The target is a DUF1488 family protein from Pseudomonadota.

Target sequence: MALSFSNPSRSYDGTKHGVWFWGYDNTREITFFVEDHVLMNFDSDLEADEAGVLASFDRHRDEILKFAMSLYVNDRRQALYTLH

Starting nanobody, numbered sequentially along the chain: EVQLVESGGGLVQPGGSLTLSCAASGSDISNDYLAWYRQAPGKKRELVAGISSAGFARYMDSVKGRFTISRDNAKNSVYLQMNSLRAEDTAVYYCTAIGKTDIPVWMWMYWGQGTLVTVSS

Backbone model:
Amino acid sequence: MALSFSNPSRSYDGTKHGVWFWGYDNTREITFFVEDHVLMNFDSDLEADEAGVLASFDRHRDEILKFAMSLYVNDRRQALYTLH
Amino acid sequence: EVQLVESGGGLVQPGGSLTLSCAASGSDISNDYLAWYRQAPGKKRELVAGISSAGFARYMDSVKGRFTISRDNAKNSVYLQMNSLRAEDTAVYYCTAIGKTDIPVWMWMYWGQGTLVTVSS
Repeated sequence: MALSFSNPSRSYDGTKHGVWFWGYDNTREITFFVEDHVLMNFDSDLEADEAGVLASFDRHRDEILKFAMSLYVNDRRQALYTLH
Repeated sequence: EVQLVESGGGLVQPGGSLTLSCAASGSDISNDYLAWYRQAPGKKRELVAGISSAGFARYMDSVKGRFTISRDNAKNSVYLQMNSLRAEDTAVYYCTAIGKTDIPVWMWMYWGQGTLVTVSS
């Protein structure tokens, strides 16, 4: 089974405190949101501002995408998956 | 191609313990996200526990404090220690690995064949 992350875009959300990103199951776009405290698991000294959070996302992108896939496979019916 | 083989399932009384093992071959899983799913008869498959390559573990709420996922990269293996087992834990348990291929935008998931855990008095 495969999920594509060909869209490299990510979008910081300072109100929800995390990062939006997208994957594809064939042509179906799947929306993901990773909360910034998940990024703190990888970067314990993380500054919780936009530049710091996005830099952390970019450094740990592969691990975040693997986690996202595990949630998607658990229940493929959702339009939005949140990594807590 | 990764092949995953689970073992350690069996019949156990409520309150008992089991250790599930999953050995991988065909590729190194050190950089993969590893997880256990389970499926009881007539139920949807559910994610039980997952562990990142860095060792950060996550659990479904109903197993927190009772189950422990761990990985041993030297043995190319992942484990699930199950304590204080309950009848509702009865299911086929599947080991999984999520990694990327040589085409880094793709994430692939591999499944084992499953091992049956029966919790019954």

The structures and binding effects described here, however plausible, are computed predictions rather than measurements.

## Design 1: W106H

The sequence containing W106H is predicted to bind about as tightly as the starting design, which remains the incumbent, or best design so far. In the binder's CDR3 loop, W106 lies against target A2, L3 and S4, whereas the smaller histidine reaches only S4. The extra reach of tryptophan apparently adds little.

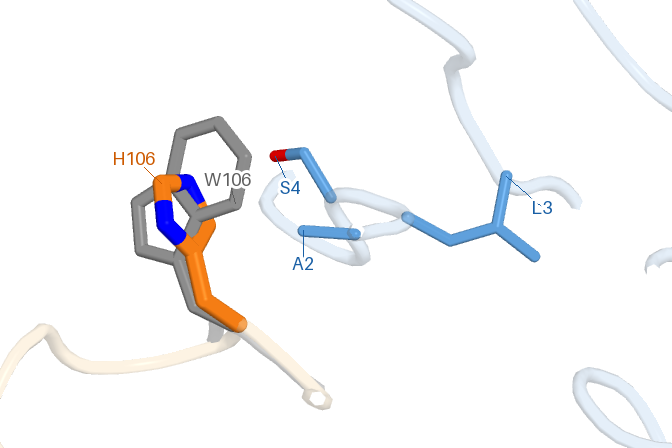
W106H beside target A2, L3 and S4, with the old side chain in gray, the new one in orange and target residues in blue. Throughout, dashed lines are the polar contacts of just the one model drawn; the text counts only contacts that most of the models share.

## Design 2: Y33L, M107F

If you make Y33L and M107F in this binder, predicted binding goes up, and both carry forward. In CDR1, leucine keeps the tyrosine's contacts with target K66 and F67 but gives up S70. In CDR3, phenylalanine retains the backbone hydrogen bond to target L3 and the packing against F5, L65 and K66, while exchanging M69 for D62. A rigid ring may fill this largely hydrophobic patch better than flexible methionine, but neither substitution can be credited alone.

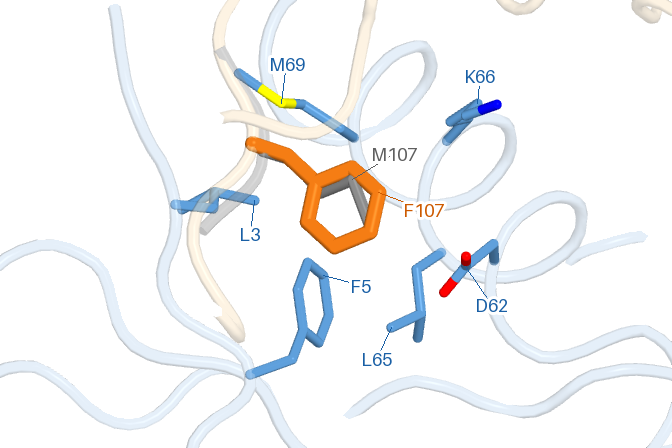
M107F among target L3, F5, D62, L65, K66 and M69.

## Design 3: F56V

With the incumbent as the baseline, F56V sharply lowers predicted affinity and is discarded. The CDR2 phenylalanine rests on target N41, and the variant has no reliable bound structure. Valine may offer too little surface in this version of the binder, though that contact hardly explains so large a drop.

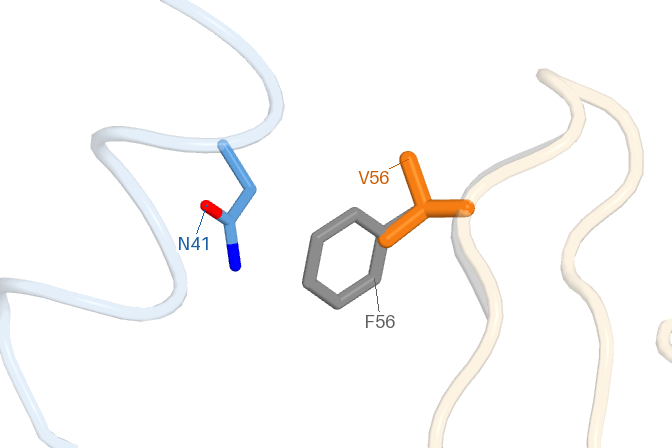
F56V near target N41, with the variant overlaid on the earlier design's pose.

## Design 4: K100D

The K100D variant is expected to bind far more weakly than the incumbent, so lysine stays. In CDR3, K100 packs against target D62 and forms a salt bridge with it. Aspartate would turn that attraction into repulsion, plausibly a serious cost unless it finds another partner. This variant cannot be placed on the target with confidence.

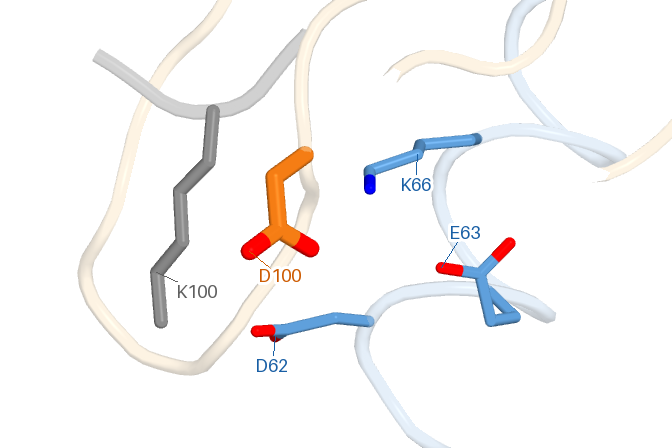
K100D overlaid on the earlier design's pose, near target D62, E63 and K66.

## Design 5: F107D

Predicted binding under F107D is severely impaired, and the incumbent stands. Aspartate keeps none of the ring's packing against target F5, D62, L65 and K66, nor the backbone bond to L3. Nearby, binder K100 loses target D62, and binder V105 loses its backbone bond to target F5. New contacts from binder E46 to target N74 and binder T101 to target L65 do not compensate. A short, charged side chain probably cannot settle into this hydrophobic patch, which disturbs the surrounding loop.

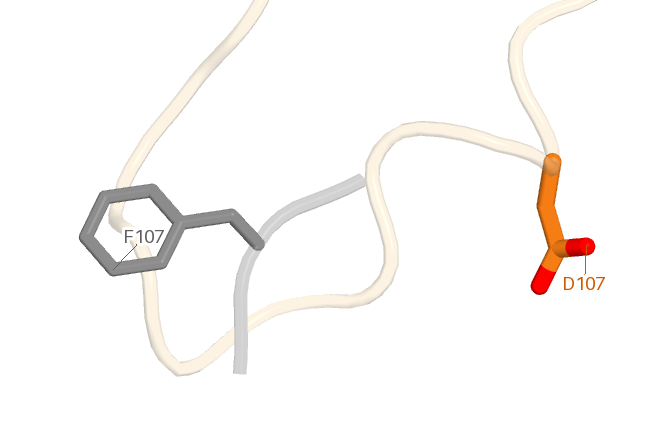
F107D with the old binder overlaid on the new pose, and no target residue close enough to draw.

## Design 6: I98L, G99L, F107V

The sequence containing I98L, G99L and F107V is predicted to bind much more loosely and is set aside. In the incumbent's CDR3, I98 sits against K66, M69 and S70 of a target helix, while G99 grazes target K66. Reshaping I98, crowding position 99 or shrinking F107 could each spoil the fit, and no dependable complex emerges to distinguish them.

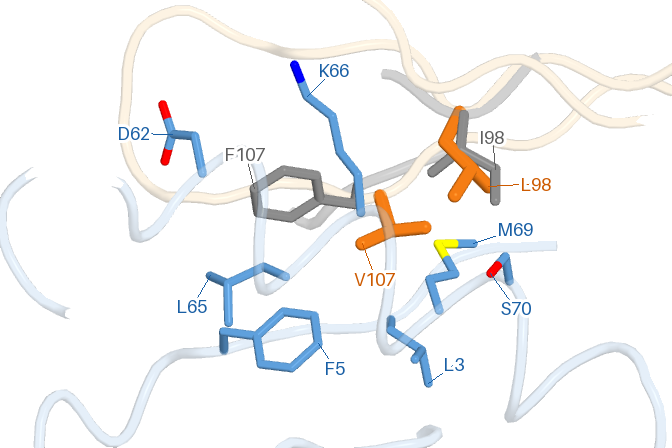
F107V and I98L overlaid on the earlier design's pose, near target F5, L65, K66, M69 and S70.

## Design 7: N31D, L33D, S53Y

If you make N31D, L33D and S53Y, predicted binding falls steeply, so none is kept. In the incumbent, N31 in CDR1 bonds through its backbone to target K66, L33 touches target K66 and F67, and S53 in CDR2 hydrogen-bonds to target E63. A charge beside the target's aromatic ring, or a bulky tyrosine in place of serine, could be costly. The variant's binding geometry is too uncertain to say which.

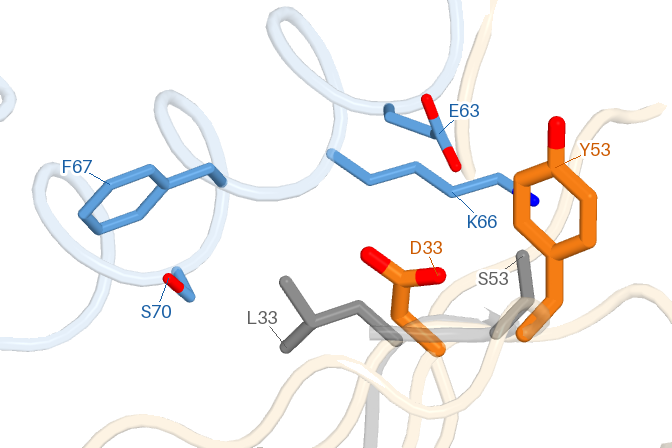
L33D and S53Y with target E63, K66, F67 and S70.

## Design 8: S52D, I98F, V105A

Relative to the incumbent, combining S52D, I98F and V105A greatly lowers modelled affinity, and the design is dropped. No convincing complex forms. Aspartate at CDR2 position 52 may repel target E63, which the serine only brushes, and F98 may crowd the target helix. Alanine also trims a CDR3 side chain that rests on target F5 and S6. These effects cannot be separated.

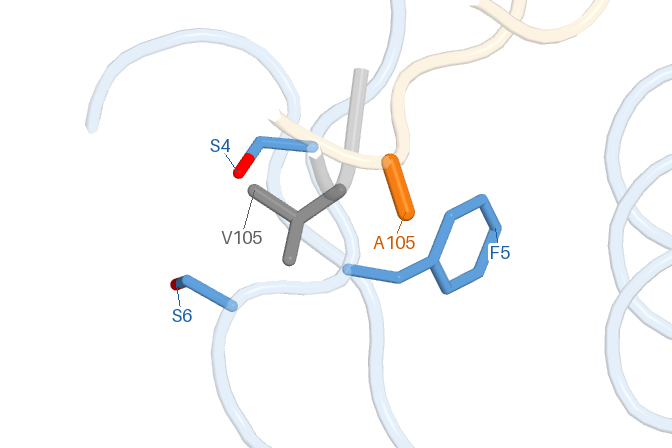
V105A overlaid on the earlier design's pose, beside target S4, F5 and S6.

## Design 9: R58I

The R58I variant is expected to show weaker binding than the incumbent, so arginine stays. Both side chains reach target F67 from CDR2, and the differences appear in the binder's framework. L47 loses its hold on target N74, R45 trades a hydrogen bond with target V73 for one with N74, and binder Y37 gains contacts with target S70. The cost may come from this wider rearrangement.

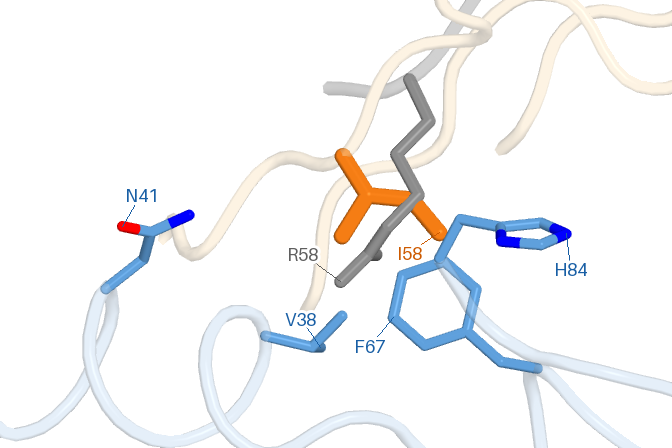
R58I with target V38, N41, F67 and H84.

## Design 10: N31F, D32G, I98D

Computed binding under N31F, D32G and I98D is greatly impaired, leaving the incumbent in place. All three original residues lie by target K66, and the variant has no trustworthy placement. Aspartate seems a poor replacement for isoleucine against target M69, although the added ring and flexible glycine could also distort CDR1.

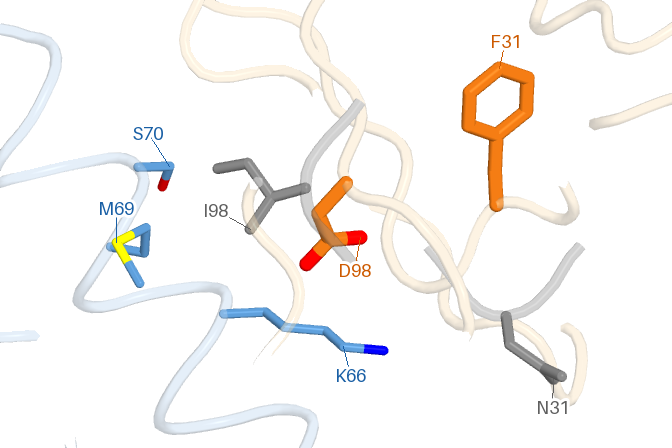
I98D and N31F with target K66, M69 and S70.

## Design 11: D32Q, I98W, V105Y

The sequence containing D32Q, I98W and V105Y is predicted to bind far more loosely and is not retained. It removes a negative charge near target K66 and adds large rings facing the target's helix and its loop at F5 and S6. Crowding is a reasonable guess, but there is no reliable structure to confirm it.

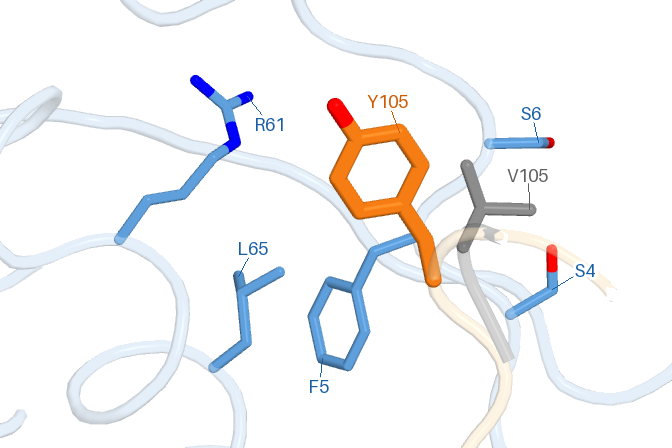
V105Y with target S4, F5, S6, R61 and L65.

## Design 12: L33T

If you make L33T alone, predicted binding drops sharply, so leucine stays. The variant finds no well-defined position on the target. Tyrosine and leucine both reach target K66 and F67, which suggests that the shorter, more polar threonine lacks the nonpolar surface needed to cover them.

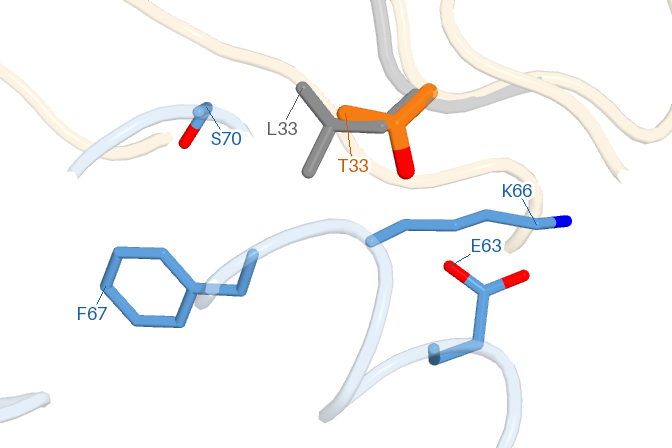
L33T with target E63, K66, F67 and S70.

## Design 13: K100H, V105L, M109Y

Against the incumbent, K100H, V105L and M109Y together lower predicted affinity drastically and are discarded. Mostly neutral histidine would weaken the salt bridge to target D62, and leucine adds bulk by target F5. Tyrosine replaces a CDR3 methionine that touches target V73 and shares a backbone bond with target M1. Without a credible complex, the cause remains open.

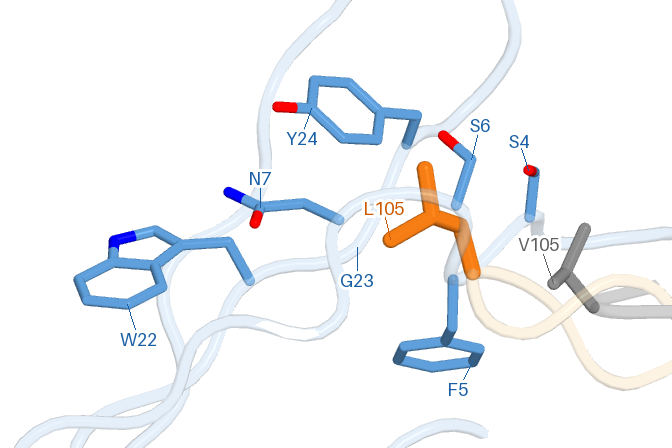
V105L overlaid on the earlier design's pose, near target S4, F5, S6, N7 and W22.

## Design 14: V105G

The V105G variant is expected to bind more strongly than the incumbent and takes its place. Glycine gives up packing against target F5 and S6 but keeps the backbone hydrogen bond to F5. Binder F107 gains target M69 while losing its bond to L3, and binder W106 releases target A2 and L3. The contacts alone do not explain the gain, but glycine's flexibility may let CDR3 sit more comfortably against the helix.

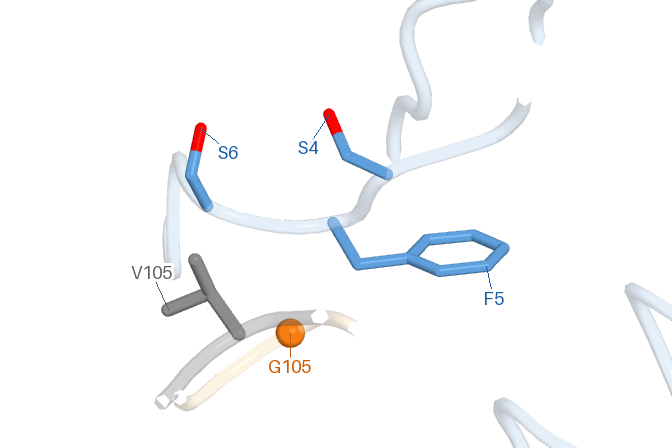
V105G beside target S4, F5 and S6.

## Design 15: F56V, K100D, W106V

Predicted binding under F56V, K100D and W106V is roughly preserved, and the incumbent stays. V56 keeps the phenylalanine's contacts with target N41 and F42, V106 touches target M1 instead of S4, and binder A54 gains a backbone bond to target E63. D100 lies near the like charge of target D62 but forms a salt bridge with target K66.

F56V and K100D are each very damaging in the earlier background, so context matters. G105 may permit the adjustment, although the accompanying substitutions could also contribute.

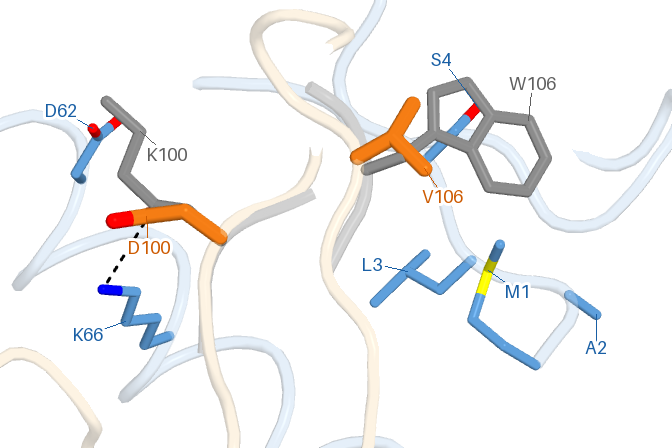
K100D and W106V with target M1, A2, L3, S4, D62 and K66.

## Design 16: A54S, G99A, K100D

The sequence containing A54S, G99A and K100D is predicted to bind more tightly and becomes the incumbent. Where alanine has no lasting contact, S54 in CDR2 hydrogen-bonds to target E63 through both backbone and side chain. Binder S52 also engages that glutamate, and binder L47 gains target L71. A99 still only brushes target K66, while D100 again pairs with that lysine despite nearby target D62. Hydroxyl groups suit a carboxylate, so the network around target E63 is a plausible source of the gain, though no variant isolates it.

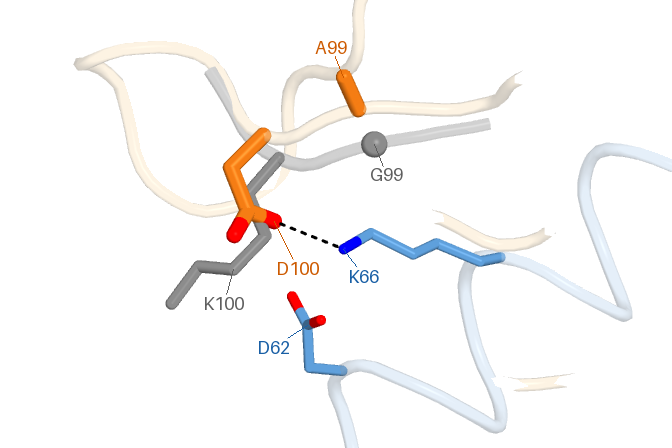
K100D and G99A with target D62 and K66.

## Design 17: D32K, S53R

If you make D32K and S53R, predicted binding goes down steeply, and neither is kept. K32, like the aspartate, only grazes target K66, but now brings a like charge. R53 replaces serine's side-chain hydrogen bond to target E63 with packing and a backbone bond, without forming a salt bridge. Binder L47 also loses target L71. Repulsion and a disturbed serine network may both contribute.

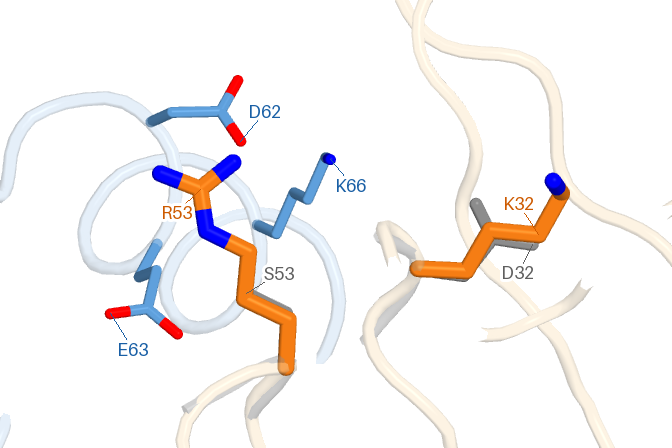
S53R and D32K with target D62, E63 and K66.

## The final incumbent

Design 16 is the best overall, with far stronger predicted binding than the start. It carries Y33L, A54S, G99A, K100D, V105G and M107F.

Final sequence: EVQLVESGGGLVQPGGSLTLSCAASGSDISNDLLAWYRQAPGKKRELVAGISSSGFARYMDSVKGRFTISRDNAKNSVYLQMNSLRAEDTAVYYCTAIADTDIPGWFWMYWGQGTLVTVSS

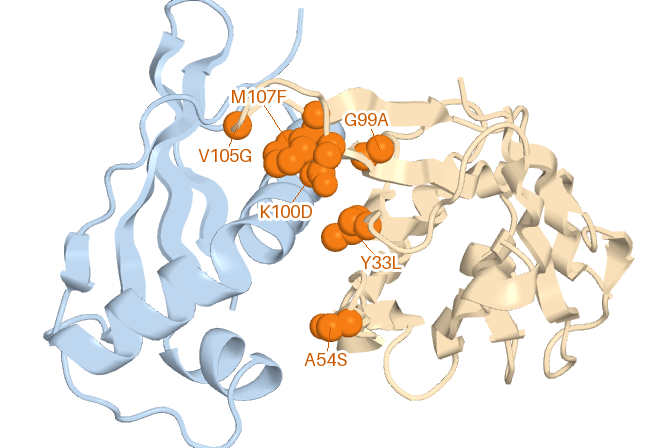
The final complex, with the target in pale blue, the binder in pale orange and side chains that differ from the start as orange spheres.

## What this target wants

The predictions favor hydrophobic coverage of the target helix from L65 to V73. Single substitutions give the clearest support for substantial nonpolar side chains at binder positions 33 and 107, here leucine and phenylalanine. Binder I98, M109, L47 and W111 extend that surface. Every design replacing I98 fares badly, though always alongside other changes. Binder R58 is preferred to isoleucine, and F56 is safer than valine.

For polar contacts, the predictions favor serines at binder positions 52 to 54 around target E63. Binder position 100 can pair lysine with target D62 or aspartate with target K66, but aspartate succeeds only in combinations containing G105. Glycine there outperforms valine and keeps the backbone bond to target F5, while binder position 106 tolerates smaller residues.

Avoid short polar or acidic side chains at binder positions 33 and 107, and the pairing of positive charges at 32 and 53. Recheck substitutions at 56 and 100 whenever the rest of the binder changes.